Researcher: The target is a response regulator transcription factor from unclassified Chloroflexota, possibly a single domain of it.

Target sequence: MTMLRILVVEDDDAIRELLEFAFREAGHETIGAIDGQHALRLAMANQPDVVVMDLGLPIMSGPEFVMSWRAHLGTPGPPIVVISGRPDVMEVARGLDARAAFAKPFDIEVLVATVSQTQ

Starting minibinder: MEEEERERRRIMIRFMAEIARLVMEARRAGGEGFSREDVRELLDLIESGASKRKVEEILRRLKRKDPEFAERLGEILKKYREELRRR

Structure prediction before any mutation:
Amino acid sequence: MTMLRILVVEDDDAIRELLEFAFREAGHETIGAIDGQHALRLAMANQPDVVVMDLGLPIMSGPEFVMSWRAHLGTPGPPIVVISGRPDVMEVARGLDARAAFAKPFDIEVLVATVSQTQ
Amino acid sequence: MEEEERERRRIMIRFMAEIARLVMEARRAGGEGFSREDVRELLDLIESGASKRKVEEILRRLKRKDPEFAERLGEILKKYREELRRR
Repeated sequence: MTMLRILVVEDDDAIRELLEFAFREAGHETIGAIDGQHALRLAMANQPDVVVMDLGLPIMSGPEFVMSWRAHLGTPGPPIVVISGRPDVMEVARGLDARAAFAKPFDIEVLVATVSQTQ
Repeated sequence: MEEEERERRRIMIRFMAEIARLVMEARRAGGEGFSREDVRELLDLIESGASKRKVEEILRRLKRKDPEFAERLGEILKKYREELRRR
């Protein structure tokens, strides 16, 4: 089994809980973040293998978090998978060089499969 | 025994995914009646096999907040219970 450490960045508590449950049932470890600032702190402390991230986060946006984290790392860092209800999700994901992007509402099983195959 | 548990987990994940999609659809429609606490109750219920009593309790409470969501969730949970009984 290839266990991944997944940072799940989602401000909706219900959606975040469902995502974490699904990843854990697939054999992964999860770390939940509620906004971009929280995500940055947790990413630096825990070195996740993959980030699953909502674009429309409060405080610090998803793109702001990714840019700050990459600047800290000095490299592109681990794969980013974007989720969003925003109409520009695919364009923003391309700009971040994201591994994949999912428009809400999405099939959580497809998301889990995509993340599990990243690496 | 090991294969039975693995299959039960697959069933659970599939139905959880249906529920997650339902939650995301409700959020897009502006619904806020499904809280973090509701999700935790639901996950506990799914892991425990969705007993009829617990299903009725959560649906009754949710029906006051969002009757359409509760109806659709009830349909998903009924199918889940039926699929588990085939084991």

Modeller: The structures are computed rather than measured, so every effect on binding is a prediction.

Researcher: Which binds more strongly, the starting binder or its V23I/L43Y variant?

Modeller: The starting binder is predicted to, and remains our baseline. On binder helix 1, I23 touches target A14 where valine met L18. On helix 2, Y43 leaves target F21 for E17 and L18 and hydrogen-bonds to the A14 backbone. The pose shifts, and binder A17 and A20 lose target E109 and I108, suggesting that the added bulk disturbs the fit.

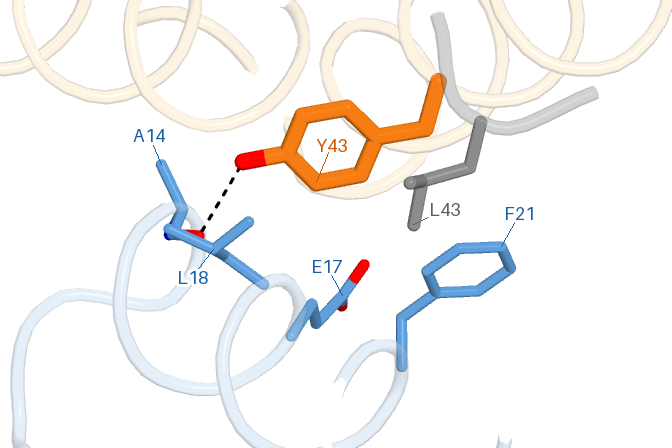
L43Y near target A14, E17, L18 and F21, with the old side chain gray, the new one orange and target residues blue. Throughout, dashed lines are the polar contacts of just the one model drawn; the discussion ignores those that don't recur across predictions.

Researcher: Does V39D/E47L make this a better binder?

Modeller: No, a far worse one in the prediction, with no reliable bound arrangement. On helix 2, V39 rested against target A14, E17 and L18, and E47 against F21. Putting aspartate between a leucine and a glutamate is plausibly costly, though I cannot separate the substitutions.

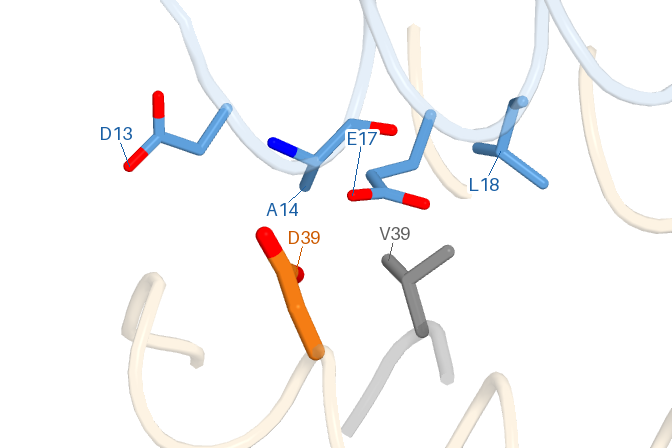
V39D overlaid on the baseline pose, with target D13, A14, E17 and L18.

Researcher: Is the binder improved by A17M/M24A?

Modeller: It appears not; predicted binding falls sharply and the placement becomes uncertain. On helix 1, M24 nestled among target I15, K104, P105 and F106, a space alanine probably cannot fill. Methionine at 17 might also crowd target E109.

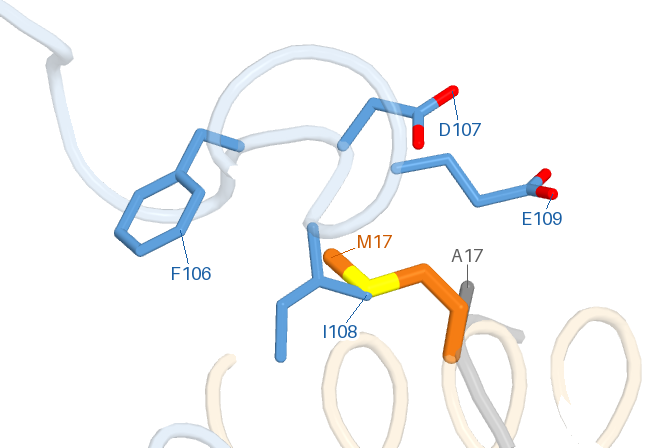
A17M overlaid on the baseline pose, with target F106, D107, I108 and E109.

Researcher: Suppose I claim that A20M/F34W beats the baseline. Do you agree?

Modeller: I disagree; it is expected to bind far worse, and its docking is unresolved. Binder A20 sat against target L18 and I108, while loop residue F34 only grazed A14. Both grow, so crowding is a reasonable guess.

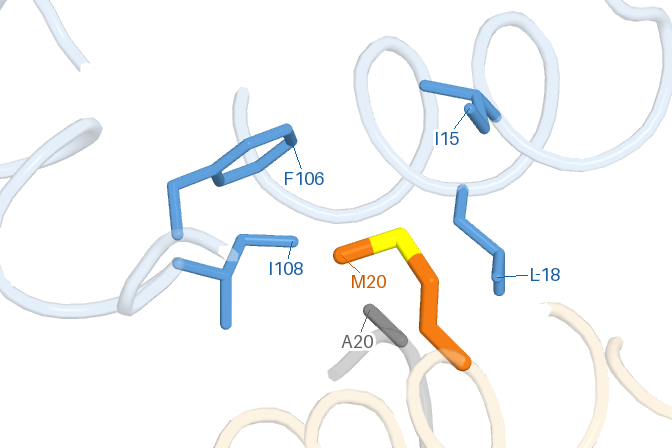
A20M with target I15, L18, F106 and I108.

Researcher: How does R9N/R36N rank against the baseline?

Modeller: The baseline is predicted to be much stronger. R9 on helix 1 only brushed target E25, while R36 on helix 2 touched D13 and formed a salt bridge with E17. Asparagine lacks that reach and charge and is a poor helix former, but without a trustworthy pose the cause stays open.

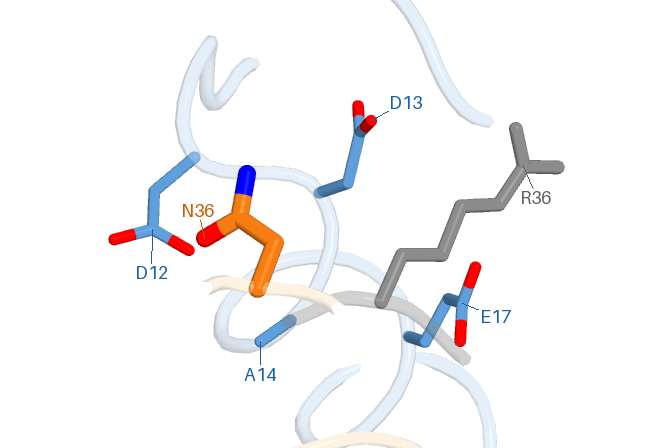
R36N with target D12, D13, A14 and E17.

Researcher: Does R28V/S48N give a better binder?

Modeller: Yes, a far better one by prediction, and it becomes the baseline. On helix 1, R28 lay against target P105, whereas V28 meets K104. A compact, uncharged side chain may suit that lysine's surroundings better. Position 48 on helix 2 has no lasting target contact either way, but could contribute indirectly.

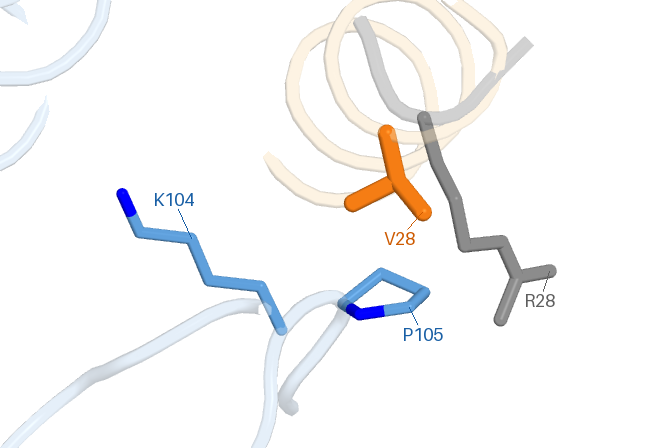
R28V with target K104 and P105.

Researcher: Is R36E/R40Q an improvement?

Modeller: It appears not; computed binding worsens greatly. Binder E36 sits near the like charges of target D13 and E17, and Q40 loses the salt bridge R40 made with E17. Helix 2 seems to trade attraction for repulsion at this acidic patch.

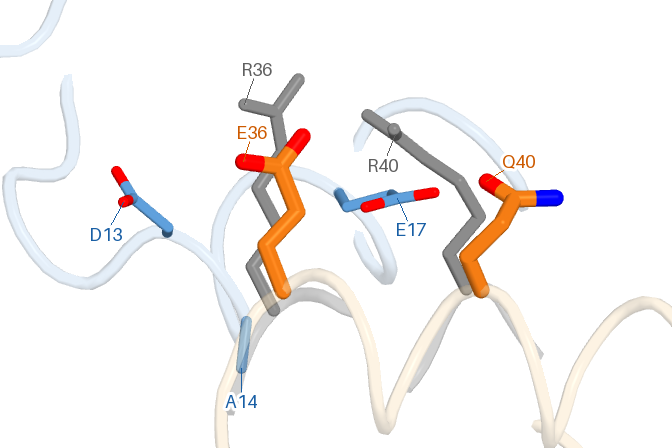
R36E/R40Q with target D13, A14 and E17.

Researcher: Agree or disagree: F34L/S35N binds better than the baseline?

Modeller: Disagree; it is predicted to be about equal, so the baseline stays. Both binder loop positions only skim target A14 before and after, which may explain their tolerance of these substitutions.

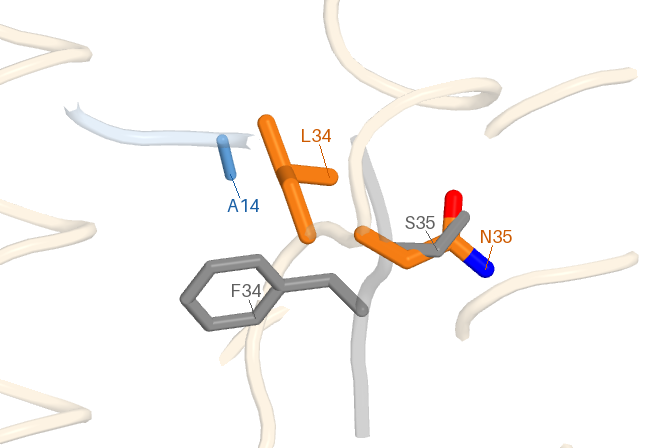
F34L/S35N with target A14.

Researcher: Which is stronger, L45I/E47K or the baseline?

Modeller: The candidate is predicted to be stronger, and both substitutions carry forward. Binder E47 was near the negative charge of target E25. K47 forms a salt bridge with it while retaining contact with F21, a likely source of the gain. Position 45, also on helix 2, has no persistent target contact with either side chain.

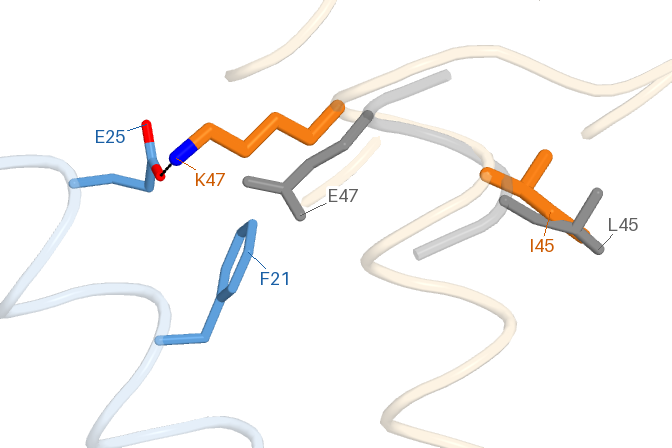
L45I/E47K with target F21 and E25.

Researcher: Does V23A/F34Y make it bind better?

Modeller: No, modelled binding is far worse. Shortening binder V23 removes its contact with target L18, and Y34 loses the contact F34 has with A14 in this baseline. Lost hydrophobic packing is a plausible cause.

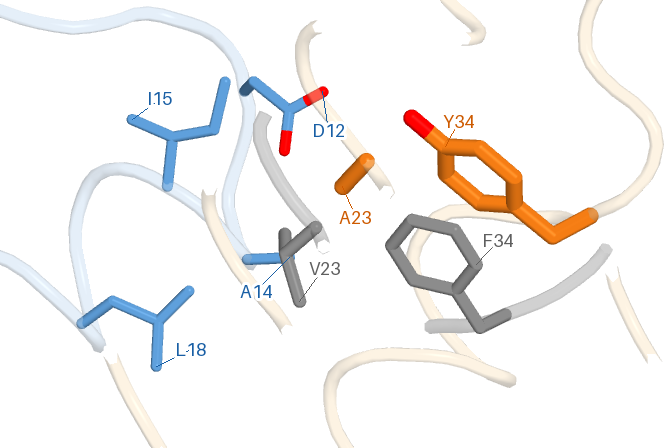
V23A/F34Y with target D12, A14, I15 and L18.

Researcher: Is the baseline improved by R36K/L43M?

Modeller: Apparently not; predicted binding weakens. Binder K36 still touches target D13 and E17, and M43 still touches L18 and F21, so the local contacts do not explain it. Elsewhere, binder M16 loses target A22 and I108, which may matter.

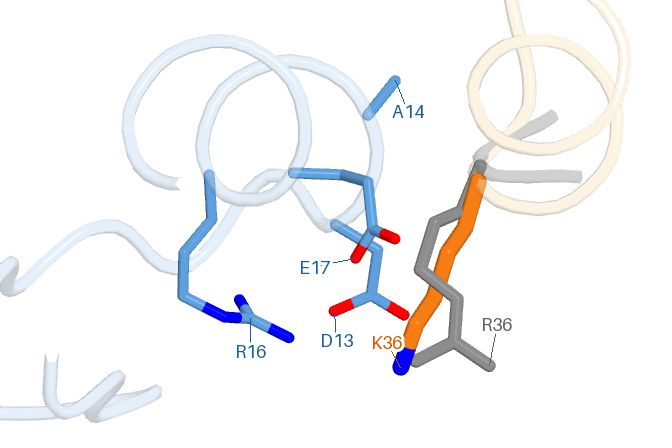
R36K with target D13, A14, R16 and E17.

Researcher: Take the claim that R21M/R27H binds better. Does it hold?

Modeller: No; it is predicted to bind far worse. On helix 1, H27 keeps target D12 and I15 as neighbors but replaces the D12 salt bridge with a hydrogen bond. M21 lies more firmly against target P105, F106 and D107 than arginine did. That packing may not repay the loss of positive charge facing an acidic surface.

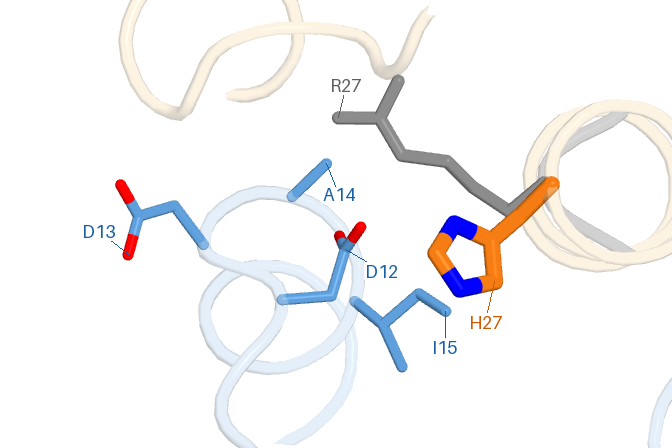
R27H with target D12, D13, A14 and I15.

Researcher: Rank M12T/V39F against the baseline.

Modeller: The baseline has much stronger predicted binding. On helix 1, T12 touches target F21 where methionine met E25. F39 exchanges target A14 for F21, and binder M16 loses target A22 and I108. The ring may disturb the fit, though the shorter threonine could also be responsible.

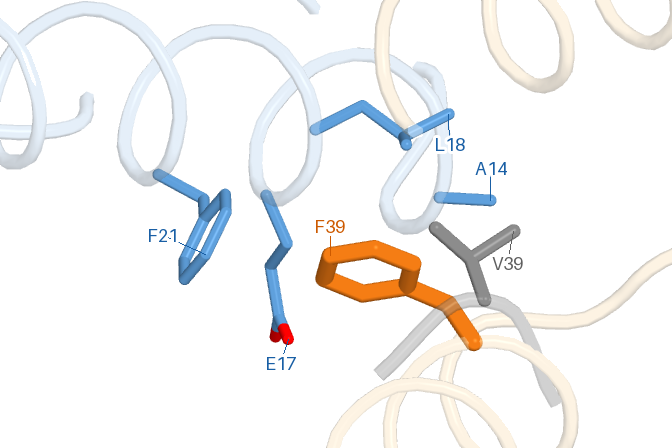
V39F with target A14, E17, L18 and F21.

Researcher: Does A20F/R27K produce a better binder?

Modeller: No, the prediction is far worse. Binder F20 adds target I15, L19 and F106 to alanine's L18 and I108, while K27 keeps the D12 salt bridge but loses I15. More contact need not mean a better fit: the ring may be too large here, and lysine may pack less well than arginine.

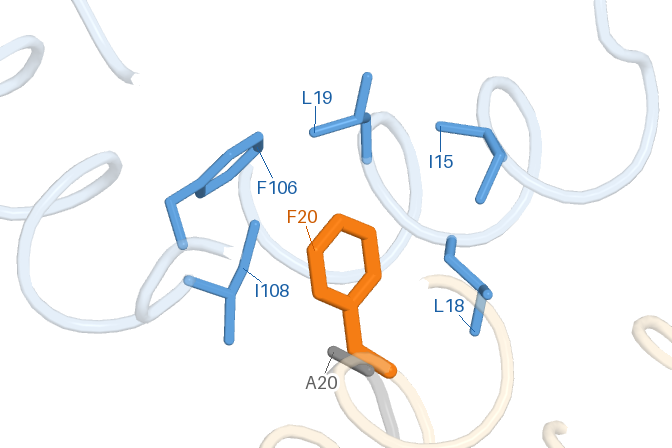
A20F with target I15, L18, L19, F106 and I108.

Researcher: Is the binder improved by I13M/R36A?

Modeller: It appears so; predicted binding strengthens, making this the baseline. On helix 1, M13 touches target E25 where isoleucine met E109. A36 keeps target D13, loses E17 and no longer places a positive charge near R16. That relief may help, but the candidates with asparagine or glutamate here also removed the charge and fared badly. Alanine's helix preference or the accompanying substitutions could make the difference.

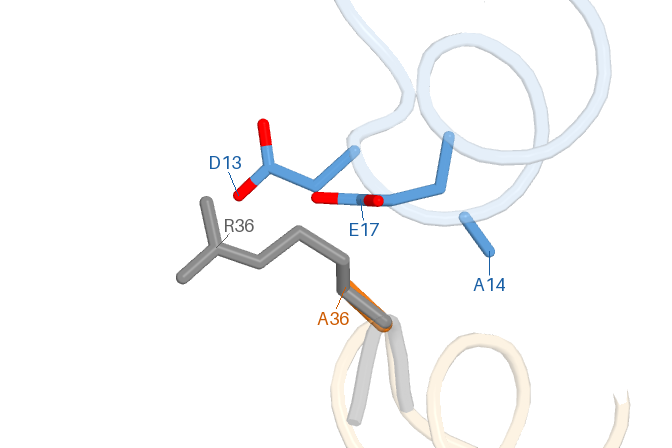
R36A with target D13, A14 and E17.

Researcher: Agree or disagree: K47E/L59M is better than this baseline?

Modeller: Disagree; its computed binding is far weaker. Binder E47 gives up the salt bridge with target E25 and again faces a like charge. Position 59 on helix 3 has no stable target contact before or after. Together with the earlier gain involving E47K, this points to the charge at 47.

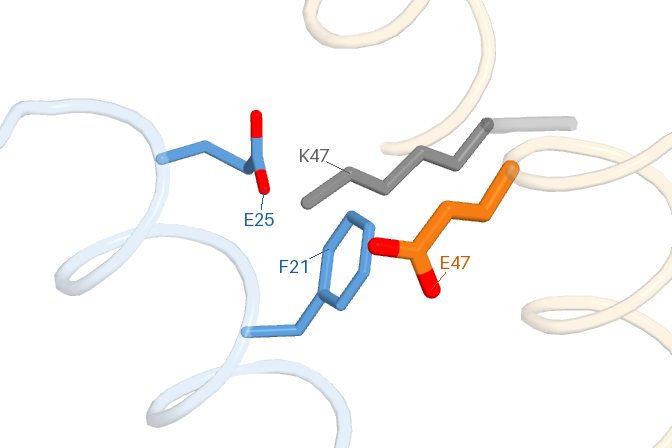
K47E with target F21 and E25.

Researcher: Which binds more strongly, the baseline or the binder with A17W/E25M?

Modeller: The baseline, by a wide predicted margin. Binder A17 touched target E109; W17 hydrogen-bonds to it and also reaches A22, I108 and V112. Binder position 25 stays against target P105. Meanwhile binder M12 loses target E25 and M16 loses I108, so tryptophan may gain its contacts at its neighbors' expense.

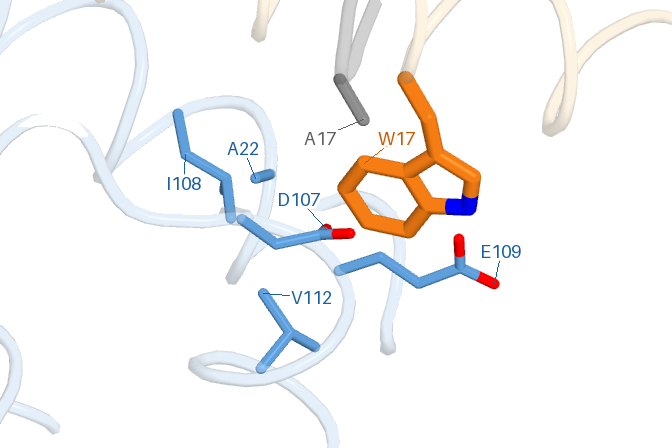
A17W with target A22, D107, I108, E109 and V112.

Researcher: Does R21M/V28Y make a better binder?

Modeller: No, it is expected to be much worse. In this baseline, binder R21 hydrogen-bonds to the backbone of target P105. Methionine touches P105 and F106 but cannot donate that bond. Y28 also loses valine's contact with target K104. Either loss could contribute.

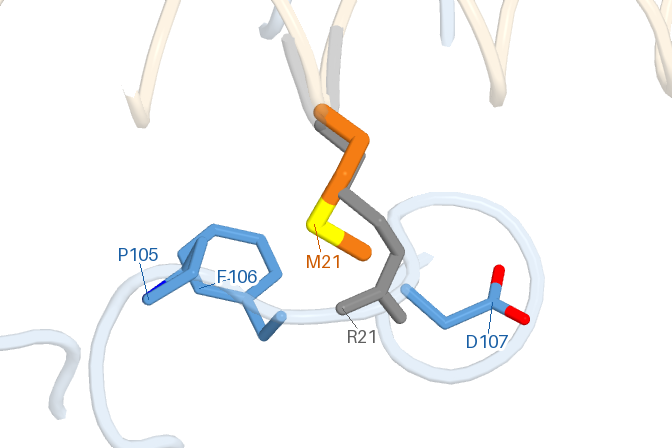
R21M with target P105, F106 and D107.

Researcher: Is M24F/L43W an improvement?

Modeller: It appears not; predicted binding drops steeply. Binder F24 keeps target I15, P105 and F106 but swaps K104 for L18, while W43 retains leucine's partners, L18 and F21. Binder M16 loses target I108. Rigid rings may fit less well, although these modest contact changes hardly explain so large a drop.

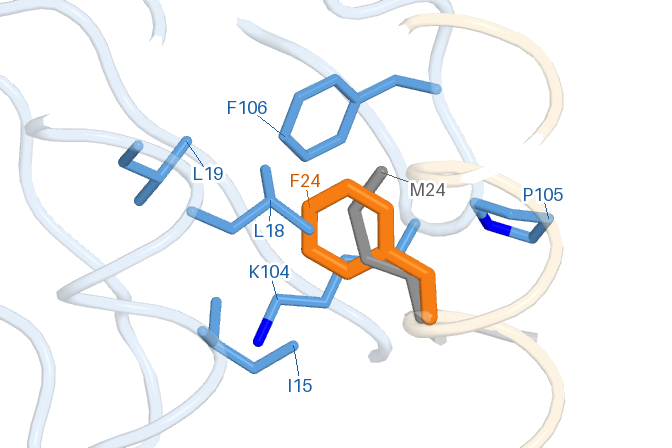
M24F with target I15, L18, L19, K104, P105 and F106.

Researcher: Which design comes out best overall?

Modeller: The one carrying I13M/R28V/R36A/L45I/E47K/S48N. It is predicted to bind far better than the start, with a confidently modelled interface.

Final sequence: MEEEERERRRIMMRFMAEIARLVMEARVAGGEGFSAEDVRELLDIIKNGASKRKVEEILRRLKRKDPEFAERLGEILKKYREELRRR

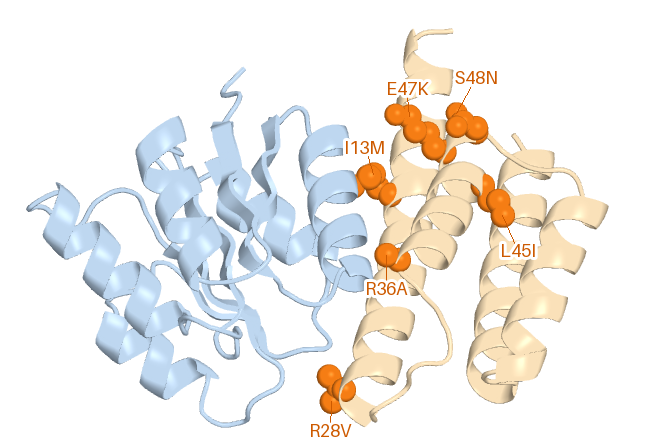
The final complex, with the target pale blue, the binder pale orange and side chains that differ from the start as orange spheres.

Researcher: What does this target want from a binder?

Modeller: The predictions favor a closely fitted hydrophobic center with complementary charges around it. Because substitutions came in pairs, each position's preference is an inference.

In the center, they favor methionine at binder 16 against target F21, A22 and I108, and at 24 against I15 and the K104 to F106 loop. Alanine suits binder 17 and 20, while modest aliphatic side chains, V23, V39 and L43, surround target L18.

At the edges, they favor binder R27, R40 and K47 pairing with target D12, E17 and E25 respectively, and R21 bonding to the backbone of target P105. Small, uncharged residues appear to suit binder 28 and 36: valine beside target K104 and alanine beside D13.

They disfavor acidic residues at binder 36, 39 and 47, shrinking 23 or 24 to alanine, and bulkier replacements at 17, 20, 24, 39 or 43, even when those reach more of the target.